# Editing an antibody against a bacterial CopG family regulator

A glutamine sits where a helix gives way to a loop on this target, a bacterial CopG family transcriptional regulator. Its amide can both donate and accept hydrogen bonds, and it lies where the heavy and light chains of the starting antibody Fv met.

Target sequence: MEQRIGIVAIIIDRPASVADVNLILHEHADLIVGRMGLPKAAPGIAVISLVVLGYQDKISSLSGKLGQVSGVVCNTVYSKHRVDA

Starting design: VH: DVQLQESGPSLVKPSQTLSLTCSVTGDSITNHRWSWIRKFPGNRLEYMGFVYSEEDINYNPSLKSRISITRDTSKNQYYLDLNSVTTEDTATYYCANLLKGYWGQGTLVTVSA VL: DIVLTQSPATLSVTPGNSVSLSCRASQSVIDLLHWYQQKSHESPRLLIKYASSRMSGIPSRFSGSGSGTDFTLSINSVETEDFGMYFCQQVYSYPYTFGGGTKLEIK

Predicted starting complex, target first:
């Protein structure tokens, strides 16, 4: 099994959802090699960008959980290159 | 504390529209996705769909031509409309916030001539 | 649709004993699976989110495990209040689906 490197883009249009998002990110901290957050990227809009490294199923679990939070849109872009653990 | 309460008719005739209301107290309906789930005789549960906004609505494909889930934020209520019902639509209907685990008490709707 | 098969359909147990309830998915749902309890004349109660995360207020005797297609709800030292129906639900893809349930009853 090979690990993937990717970027997870998270747009939050409900400020009350930021706490739920952060809890999910904390639970998956082992996947996150870098993050950038803008709590007010626009009025009422927060943005988080993650650099992730991990197995596909683990990254998919993270993005699946994020997508269930109300007011959250989440997309992942993967590198075409694979990384051996 | 968040509470959900279903209301509507307990008896609907075949070919009519089943219409239910979920009244929410303790939270604003604008904060979450709100779902309808039904439980058939014999304990089978079926997810029917959710509403969050006009651009974030989901319906079970098996019901897509017949179902509408809407909301009224001024009344803090959301609604189920199920068209062209048959006796196979007899079930207990629940409103729910699936992510937080909040469920109404359920209302039995019987479809009978 | 993803089919969830729960087994056994009925499980008879003496209070104080431990039990395991099975849920098998027709395809991988990763860990995006929830467990519910429903007692007679009550609405479903969410016990476990995401295969293993116990909800606040749920006794520690309840635990969940598994990923992919095979999931287990374990109840250590069953109490009389635990009798009722148990359902699994996948939240991997729409439409969300539920298992057929396991009835936990007193032996």
């Amino acid at each position: 099994m090979e690990q993937r490197i990717g970027i997870v883009a998270i747009i939050i249009d409900r400020p009350a959802s930021v706490a739920d998002v952060n809890l999910i990110l904390h639970e998956h901290a082992d996947l996150i090699v870098g993050r950038m957050g803008l709590p007010k990227a626009a009025p009422g809009i927060a943005v988080i960008s993650l650099v992730v490294l991990g197995y596909q199923d683990k990254i998919s679990s993270l993005s699946g959980k994020l997508g269930q939070v109300s007011g959250v849109v989440c997309n992942t872009v993967y590198s075409k290159h694979r990384v051996d653990a | 504390d968040v509470q959900l309460q279903e209301s509507g008719p307990s008896l609907v005739k075949p070919s009519q529209t089943l219409s239910l209301t979920c009244s929410v107290t303790g939270d604003s309906i604008t904060n979450h996705r709100w779902s309808w789930i039904r439980k058939f005789p014999g304990n089978r549960l079926e997810y029917m769909g959710f509403v969050y906004s006009e651009e974030d609505i989901n319906y079970n494909p098996s019901l897509k031509s017949r179902i509408s889930i809407t909301r009224d934020t001024s009344k803090n209520q959301y609604y189920l409309d199920l068209n062209s019902v048959t006796t196979e639509d007899t079930a207990t209907y629940y409103c729910a916030n699936l992510l937080k685990g909040y469920w109404g008490q359920g209302t039995l709707v019987t479809v009978s001539a | 649709d993803i089919v969830l098969t729960q087994s056994p359909a009925t499980l008879s147990v003496t209070p104080g004993n431990s039990v395991s309830l099975s849920c098998r998915a027709s395809q991988s749902v990763i860990d995006l699976l929830h467990w519910y309890q429903q007692k007679s004349h009550e609405s479903p109660r969410l016990l476990i989110k995401y295969a293993s995360s116990r909800m606040s207020g749920i006794p520690s005797r309840f635990s969940g495990s598994g990923s992919g297609t095979d999931f287990t709800l374990s109840i250590n030292s069953v109490e009389t209040e635990d009798f009722g129906m148990y359902f699994c639900q996948q939240v991997y893809s729409y439409p969300y689906t539920f298992g057929g349930g396991t009835k936990l009853e007193i032996k």

All structures and outcomes here were computed, and none was measured in an experiment. Numbering runs sequentially along each chain. Residues labelled heavy or light belong to the antibody, and all others to the target.

At the start, heavy Asn31, Arg33 and Tyr52 faced the target loops carrying Arg14, Ser70 and Gly71, while heavy Lys100 paired with Asp20. Light Ile30, Asp31, Leu32, Tyr50 and Val91 lined the helical stretch from Asp57 to Gln68. Each candidate was built from, and compared with, the best design so far, called the reference.

## Heavy L99F

Heavy L99F, in CDR-H3, was predicted to bind more tightly than the starting design. The leucine had only grazed Gln68 and Val69, whereas phenylalanine rested against both and reached Asp20. The larger ring probably filled space that leucine left open, outweighing the loss of packing between light Tyr50 and Gln68. This candidate became the reference.

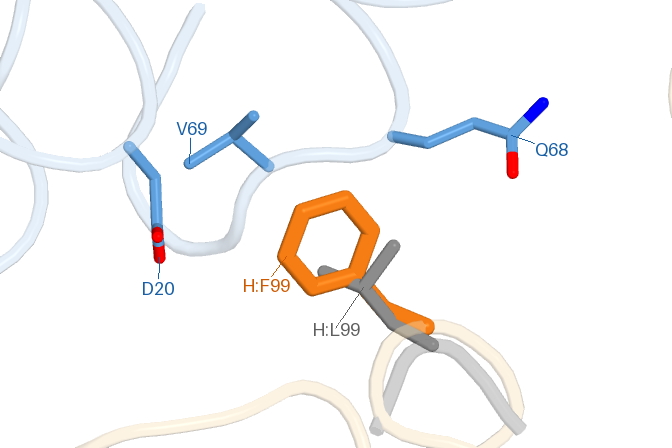
Heavy L99F beside target Asp20, Gln68 and Val69, with the old side chain in gray, the new one in orange and target residues in blue. Throughout, dashed lines are the polar contacts of just the one model drawn; the text counts only contacts that most of the models share.

## Heavy R33H and light Y50H

Heavy R33H with light Y50H gave a large predicted loss. In the reference, heavy Arg33 of CDR-H1 hydrogen-bonded to the Gly67 backbone and, through its own backbone, to Ser70. Light Tyr50 of CDR-L2 lay against Lys65. Histidine has less reach than either, but the candidate could not be placed reliably on the target, so the cause remains uncertain.

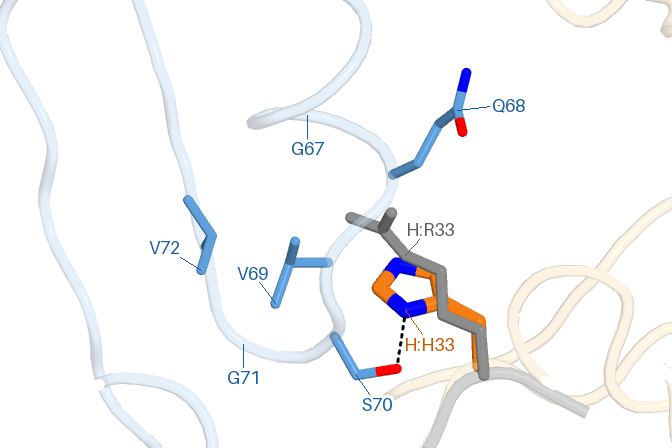
Heavy R33H near the target stretch from Gly67 to Val72.

## Heavy H32Y/R33Y

The heavy H32Y/R33Y candidate underperformed badly in silico. Heavy His32 had only brushed Arg14 and Ser70, while heavy Arg33 bonded to the end of the helix. Adjacent tyrosines may have been too bulky here, though the modelled complex was too uncertain to show it.

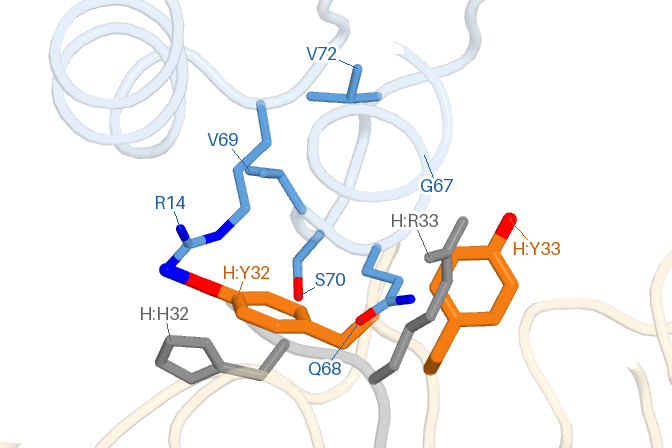
Heavy H32Y/R33Y with target Arg14, Gly67, Gln68 and Ser70.

## Heavy F99M and light L32N

Combining heavy F99M with light L32N was computed to be highly unfavorable. Flexible methionine replaced the ring lying against Asp20, Gln68 and Val69, and a polar amide replaced the CDR-L1 leucine against Lys65. Either could have weakened nonpolar packing, but no dependable binding geometry emerged.

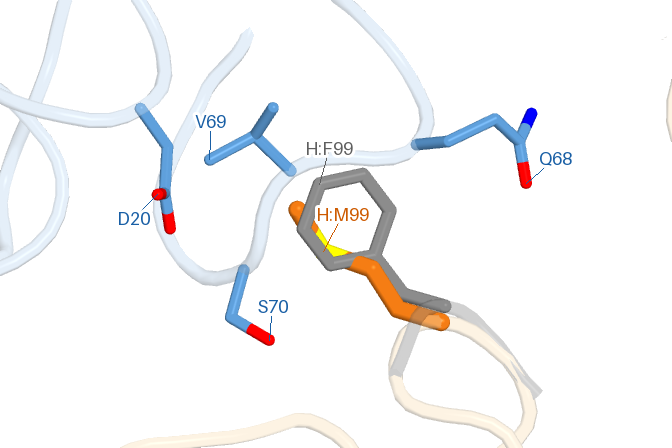
Heavy F99M with target Asp20, Gln68, Val69 and Ser70.

## Heavy N31P/F99L

Heavy N31P/F99L was predicted to bind far more weakly, and its position on the target was unresolved. Heavy Asn31 had hydrogen-bonded to Arg14 through both side chain and backbone. Proline lacks a polar side chain and a backbone NH, and it restricts loop shape. The return to leucine also undid the earlier gain, so proline's share is unknown.

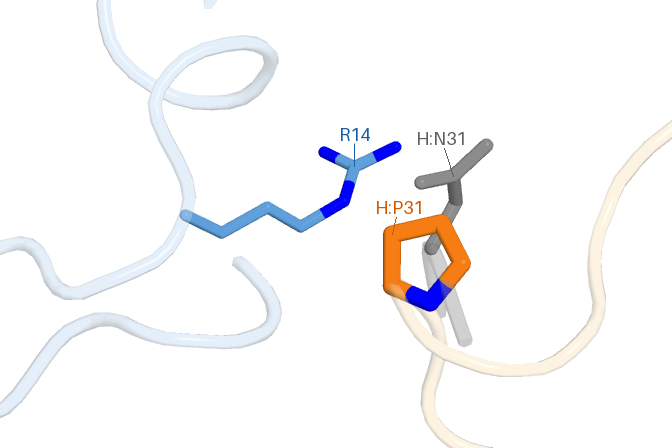
Heavy N31P beside target Arg14.

## Heavy S53N/K100Y

Heavy S53N/K100Y outperformed the reference in silico. In CDR-H3, lysine's salt bridge to Asp20 gave way to a tyrosine that both hydrogen-bonded to the aspartate and leaned against it. An exposed salt bridge competes with water, so a neutral donor that also covers surface can be worth more.

Heavy position 53, in CDR-H2, made no lasting target contact before or after. That points toward the tyrosine, although the edits were not tested separately. Both were carried forward.

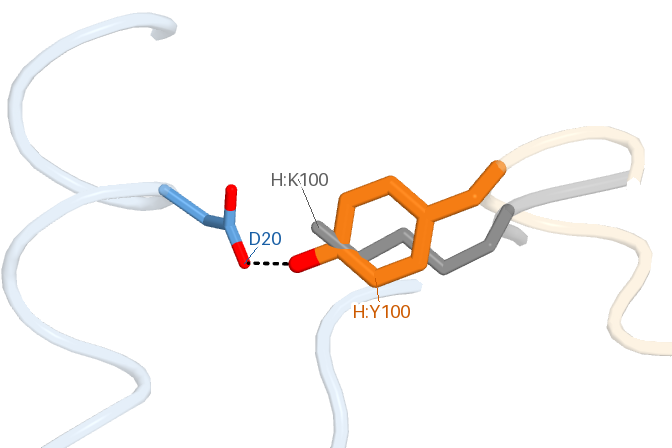
Heavy K100Y beside target Asp20.

## Heavy Y100F and light Y96E

A predicted loss followed heavy Y100F with light Y96E. Without the hydroxyl, heavy Phe100 could not hydrogen-bond to Asp20 and hardly met it. Light position 96, in CDR-L3, stayed at the fringe of Gln68 with either residue.

Heavy Asn31 also lost a hydrogen bond to Arg14, and heavy Arg33 lost one that it made to the Gln68 backbone in this reference. The hydroxyl plausibly held the ring in place, but the new negative charge may have contributed too.

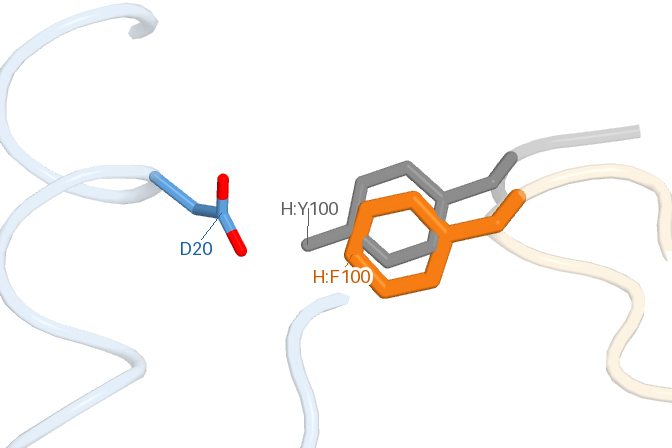
Heavy Y100F beside target Asp20.

## Light V91L

On its own, light V91L was computed to be unfavorable. Like valine, the CDR-L3 leucine sat against Gln68. Its backbone also hydrogen-bonded to that residue, and light Tyr96 gained a bond there as well. Heavy Arg33, however, lost its bond to the Gln68 backbone. The longer side chain may have nudged the shared arrangement around Gln68, though the contacts do not fully explain the loss.

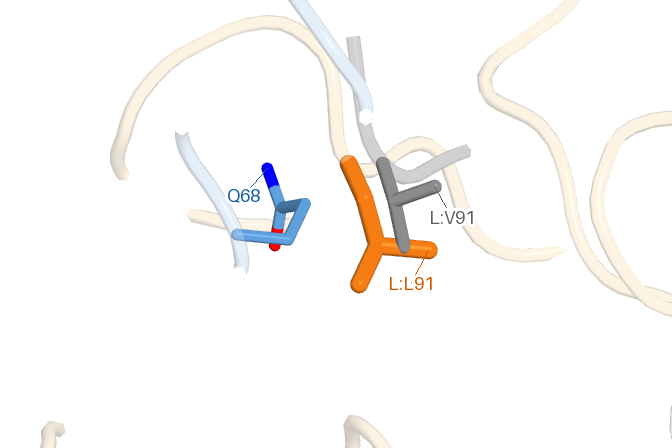
Light V91L beside target Gln68.

## Heavy Y100E and light L32R

With heavy Y100E and light L32R, predicted binding fell sharply. Glutamate replaced the tyrosine bonded to Asp20, and arginine replaced the leucine against Lys65. Each edit set a charge beside a target charge of the same sign. Repulsion is a reasonable inference, but there was no trustworthy complex in which to check it.

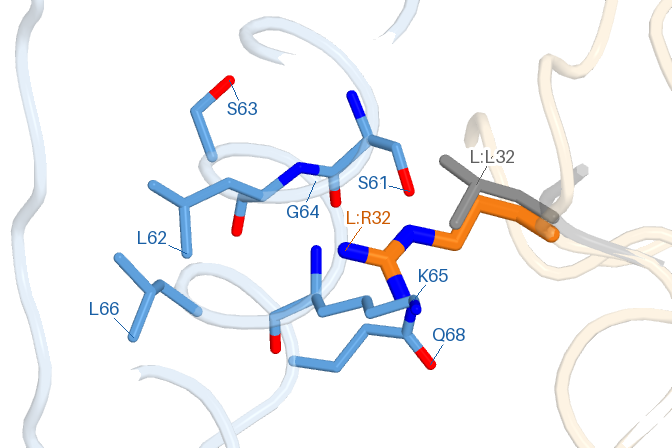
Light L32R, laid onto the reference's pose, near target Ser61, Gly64, Lys65 and Gln68.

## Heavy T30D and light L32N

Pairing heavy T30D with light L32N produced a large predicted loss and no settled docking arrangement. Heavy Thr30, in CDR-H1, had scarcely reached Arg14, and any attraction between an aspartate and that arginine did not rescue the candidate. Light L32N had now accompanied large losses with different partners, which suggests, without proving, that Lys65 is better met by a nonpolar side chain at this position.

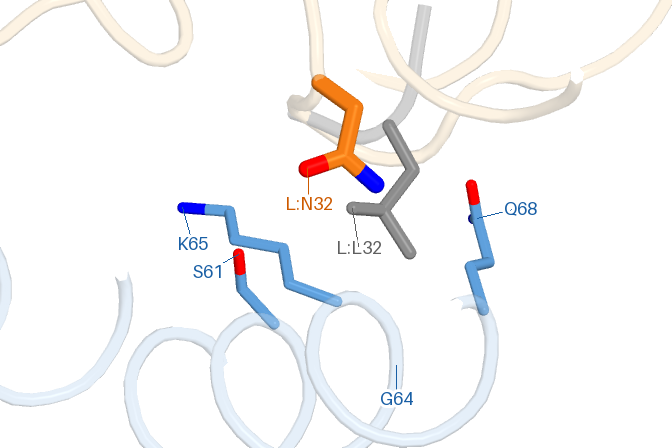
Light L32N with target Ser61, Gly64, Lys65 and Gln68.

## Heavy R33G and light Y50F

Heavy R33G plus light Y50F underperformed in silico. Glycine gave up arginine's bonds to the Gly67 and Gln68 backbone and kept only a faint contact with Ser70. Heavy His32 picked up a bond to Ser70, but heavy Tyr52 lost its packing there and heavy Asn31 lost a bond to Arg14.

Light Phe50 still lay against Lys65 and added Gln68, making the missing arginine the likelier cause. This loss was milder than with histidine or tyrosine at heavy position 33, so those candidates probably suffered from more than arginine's absence.

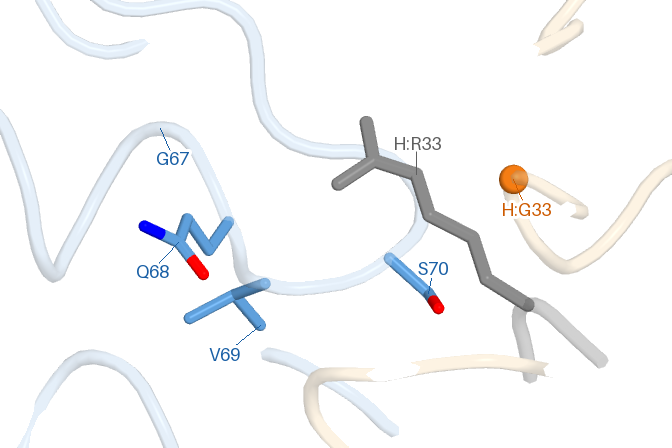
Heavy R33G with target Gly67, Gln68, Val69 and Ser70.

## Heavy R33K/Y100W

The heavy R33K/Y100W candidate was predicted to bind more weakly. Lysine kept the bonds to Gly67 and Ser70 but missed the Gln68 backbone, perhaps because its single amino group cannot span neighboring carbonyls as arginine's broad tip can. Tryptophan, like phenylalanine earlier, made only glancing contact with Asp20. An aromatic ring alone did not seem enough there.

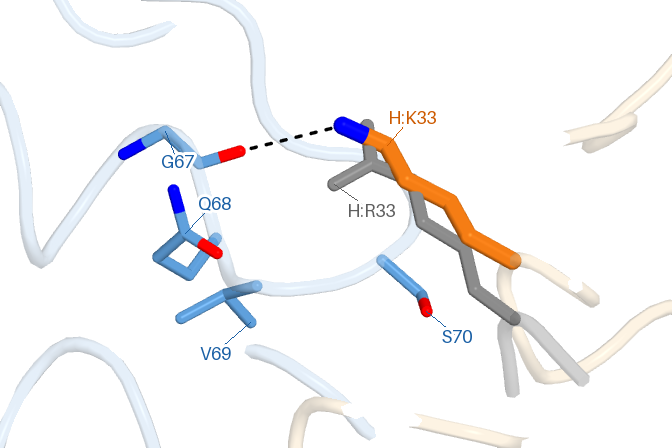
Heavy R33K with target Gly67, Gln68, Val69 and Ser70.

## Heavy Y52D and light I30L

Heavy Y52D with light I30L brought a large predicted gain. The CDR-H2 tyrosine had simply rested on Ser70 and Gly71. Aspartate kept contact with Ser70, hydrogen-bonded to it and to the Gly71 backbone, and formed a salt bridge with Arg14. A compact carboxylate suits a spot where hydrogen-bond donors cluster beside a positive charge.

Heavy Asn31 let go of Arg14 and settled against Ala16, while light Tyr50 regained its packing against Gln68. In CDR-L1, light Leu30 met Asp57 and Ser60 just as isoleucine had. The contacts therefore suggest that aspartate drove the gain, though it was not tested alone. Both edits entered the reference.

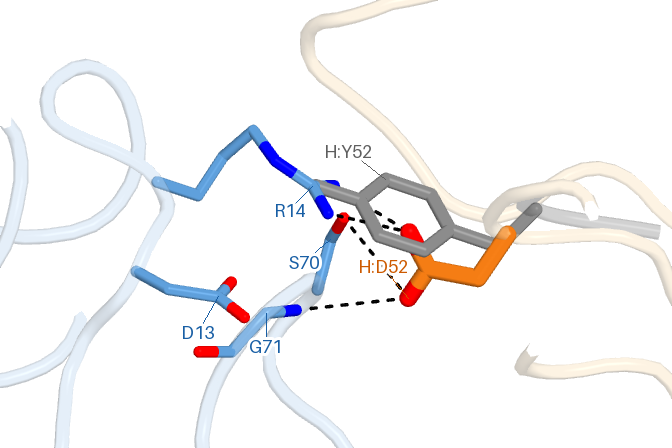
Heavy Y52D with target Asp13, Arg14, Ser70 and Gly71.

## Heavy H32Q/D52Q

Heavy H32Q/D52Q was computed to be unfavorable. Longer and uncharged, heavy Gln52 lost the salt bridge and hydrogen bonds, retaining only a slight touch on Gly71. Heavy Gln32 sat closer against Arg14 and Ser70 than histidine had, and heavy Asn31 moved from Ala16 back to Arg14. Heavy Arg33 lost its bond to the Gln68 backbone. The added packing apparently could not replace the lost polar network.

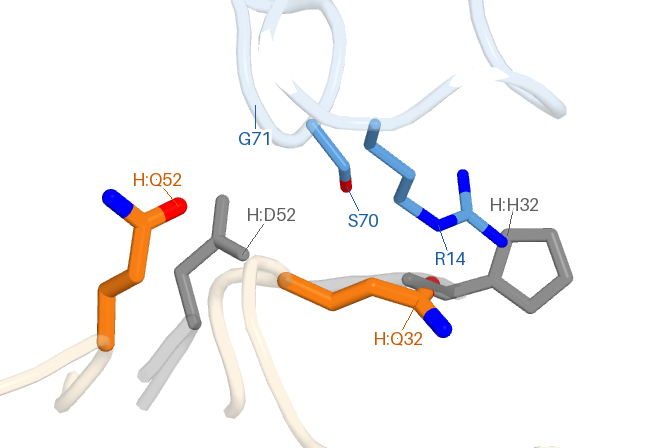
Heavy H32Q/D52Q with target Arg14, Ser70 and Gly71.

## Light L30G/D31G

Light L30G/D31G fell far below the reference in silico. The first glycine gave up leucine's packing against Asp57 and Ser60. The second bonded to Ser61 through its backbone but could not replace aspartate's salt bridge to Lys65.

Light Leu32 gained contact with Ser61 and Gly64, yet heavy Asn31, Arg33 and Tyr100 each lost an interaction. Stripping these side chains probably loosened CDR-L1 and shifted the wider interface.

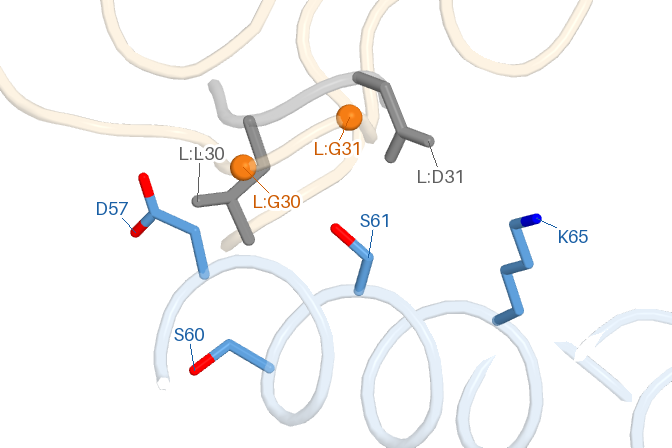
Light L30G/D31G with target Asp57, Ser60, Ser61 and Lys65.

## Heavy R33K/D52Y

Predicted binding was much weaker for heavy R33K/D52Y. The restored tyrosine lay against Ser70 and Gly71 and bonded to the Gly71 backbone, but the Arg14 salt bridge and Ser70 hydrogen bond disappeared. Lysine bonded only to Ser70, through its backbone, leaving Gly67 and Gln68 behind. Heavy Asn31 left Ala16 and renewed its bonds to Arg14, which seemingly did not compensate.

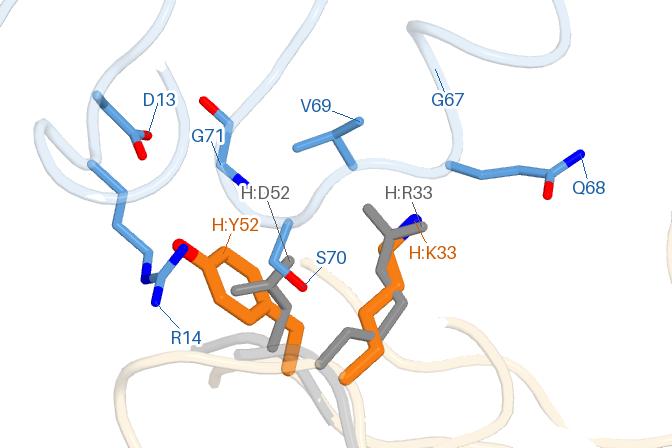
Heavy R33K/D52Y with target Arg14, Gly67, Gln68, Ser70 and Gly71.

## Heavy H32Y/N53W

For heavy H32Y/N53W, the result was a large predicted loss. Heavy His32 had been at the edge of Arg14 and Ser70, and heavy Asn53 at the edge of Arg14. Larger rings may have crowded this corner, consistent with the earlier H32Y candidate, but the complex was too poorly defined to tell.

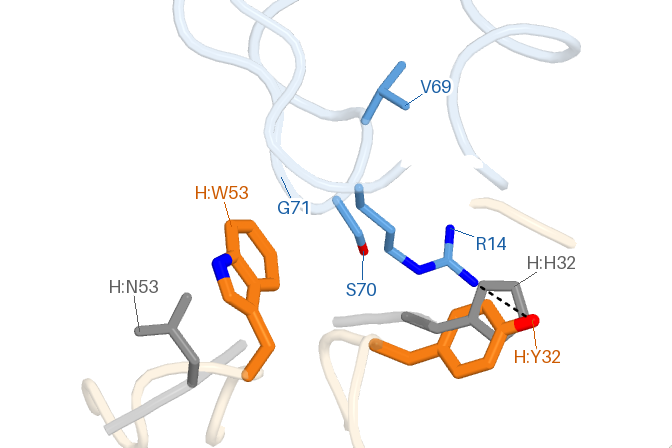
Heavy H32Y/N53W with target Arg14, Val69, Ser70 and Gly71.

## What this target wants

The best design overall carried heavy Y52D/S53N/L99F/K100Y and light I30L. It was predicted to bind far more tightly than the starting design, with a confidently modelled interface.

Final design: VH: DVQLQESGPSLVKPSQTLSLTCSVTGDSITNHRWSWIRKFPGNRLEYMGFVDNEEDINYNPSLKSRISITRDTSKNQYYLDLNSVTTEDTATYYCANLFYGYWGQGTLVTVSA VL: DIVLTQSPATLSVTPGNSVSLSCRASQSVLDLLHWYQQKSHESPRLLIKYASSRMSGIPSRFSGSGSGTDFTLSINSVETEDFGMYFCQQVYSYPYTFGGGTKLEIK

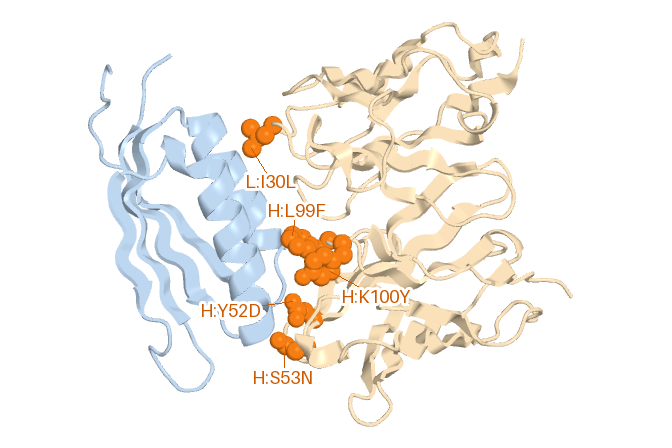
The final complex, with the target in pale blue, the antibody in pale orange and side chains that differ from the start as orange spheres.

On the heavy chain, the predictions favor a short, acidic residue at position 52, where aspartate linked Arg14, Ser70 and Gly71. They favor arginine at position 33 for the backbone of Gly67 and Gln68, and phenylalanine at position 99 to cover Asp20, Gln68 and Val69. At position 100 they favor tyrosine, whose ring and hydroxyl together engaged Asp20.

On the light chain, they favor an aliphatic residue at position 30 against Asp57 and Ser60, and aspartate at position 31 for Ser61 and Lys65. Leu32 and Tyr50 of that chain covered Lys65, while light Tyr50 and Val91 held Gln68, with valine preferred over leucine.

The predictions argue against like charges facing Asp20 or Lys65, polar residues at light position 32, glycines at light positions 30 and 31, and large rings at heavy positions 32, 33 and 53. Most of this evidence came from paired edits, so it is firmer for the combinations than for any one residue.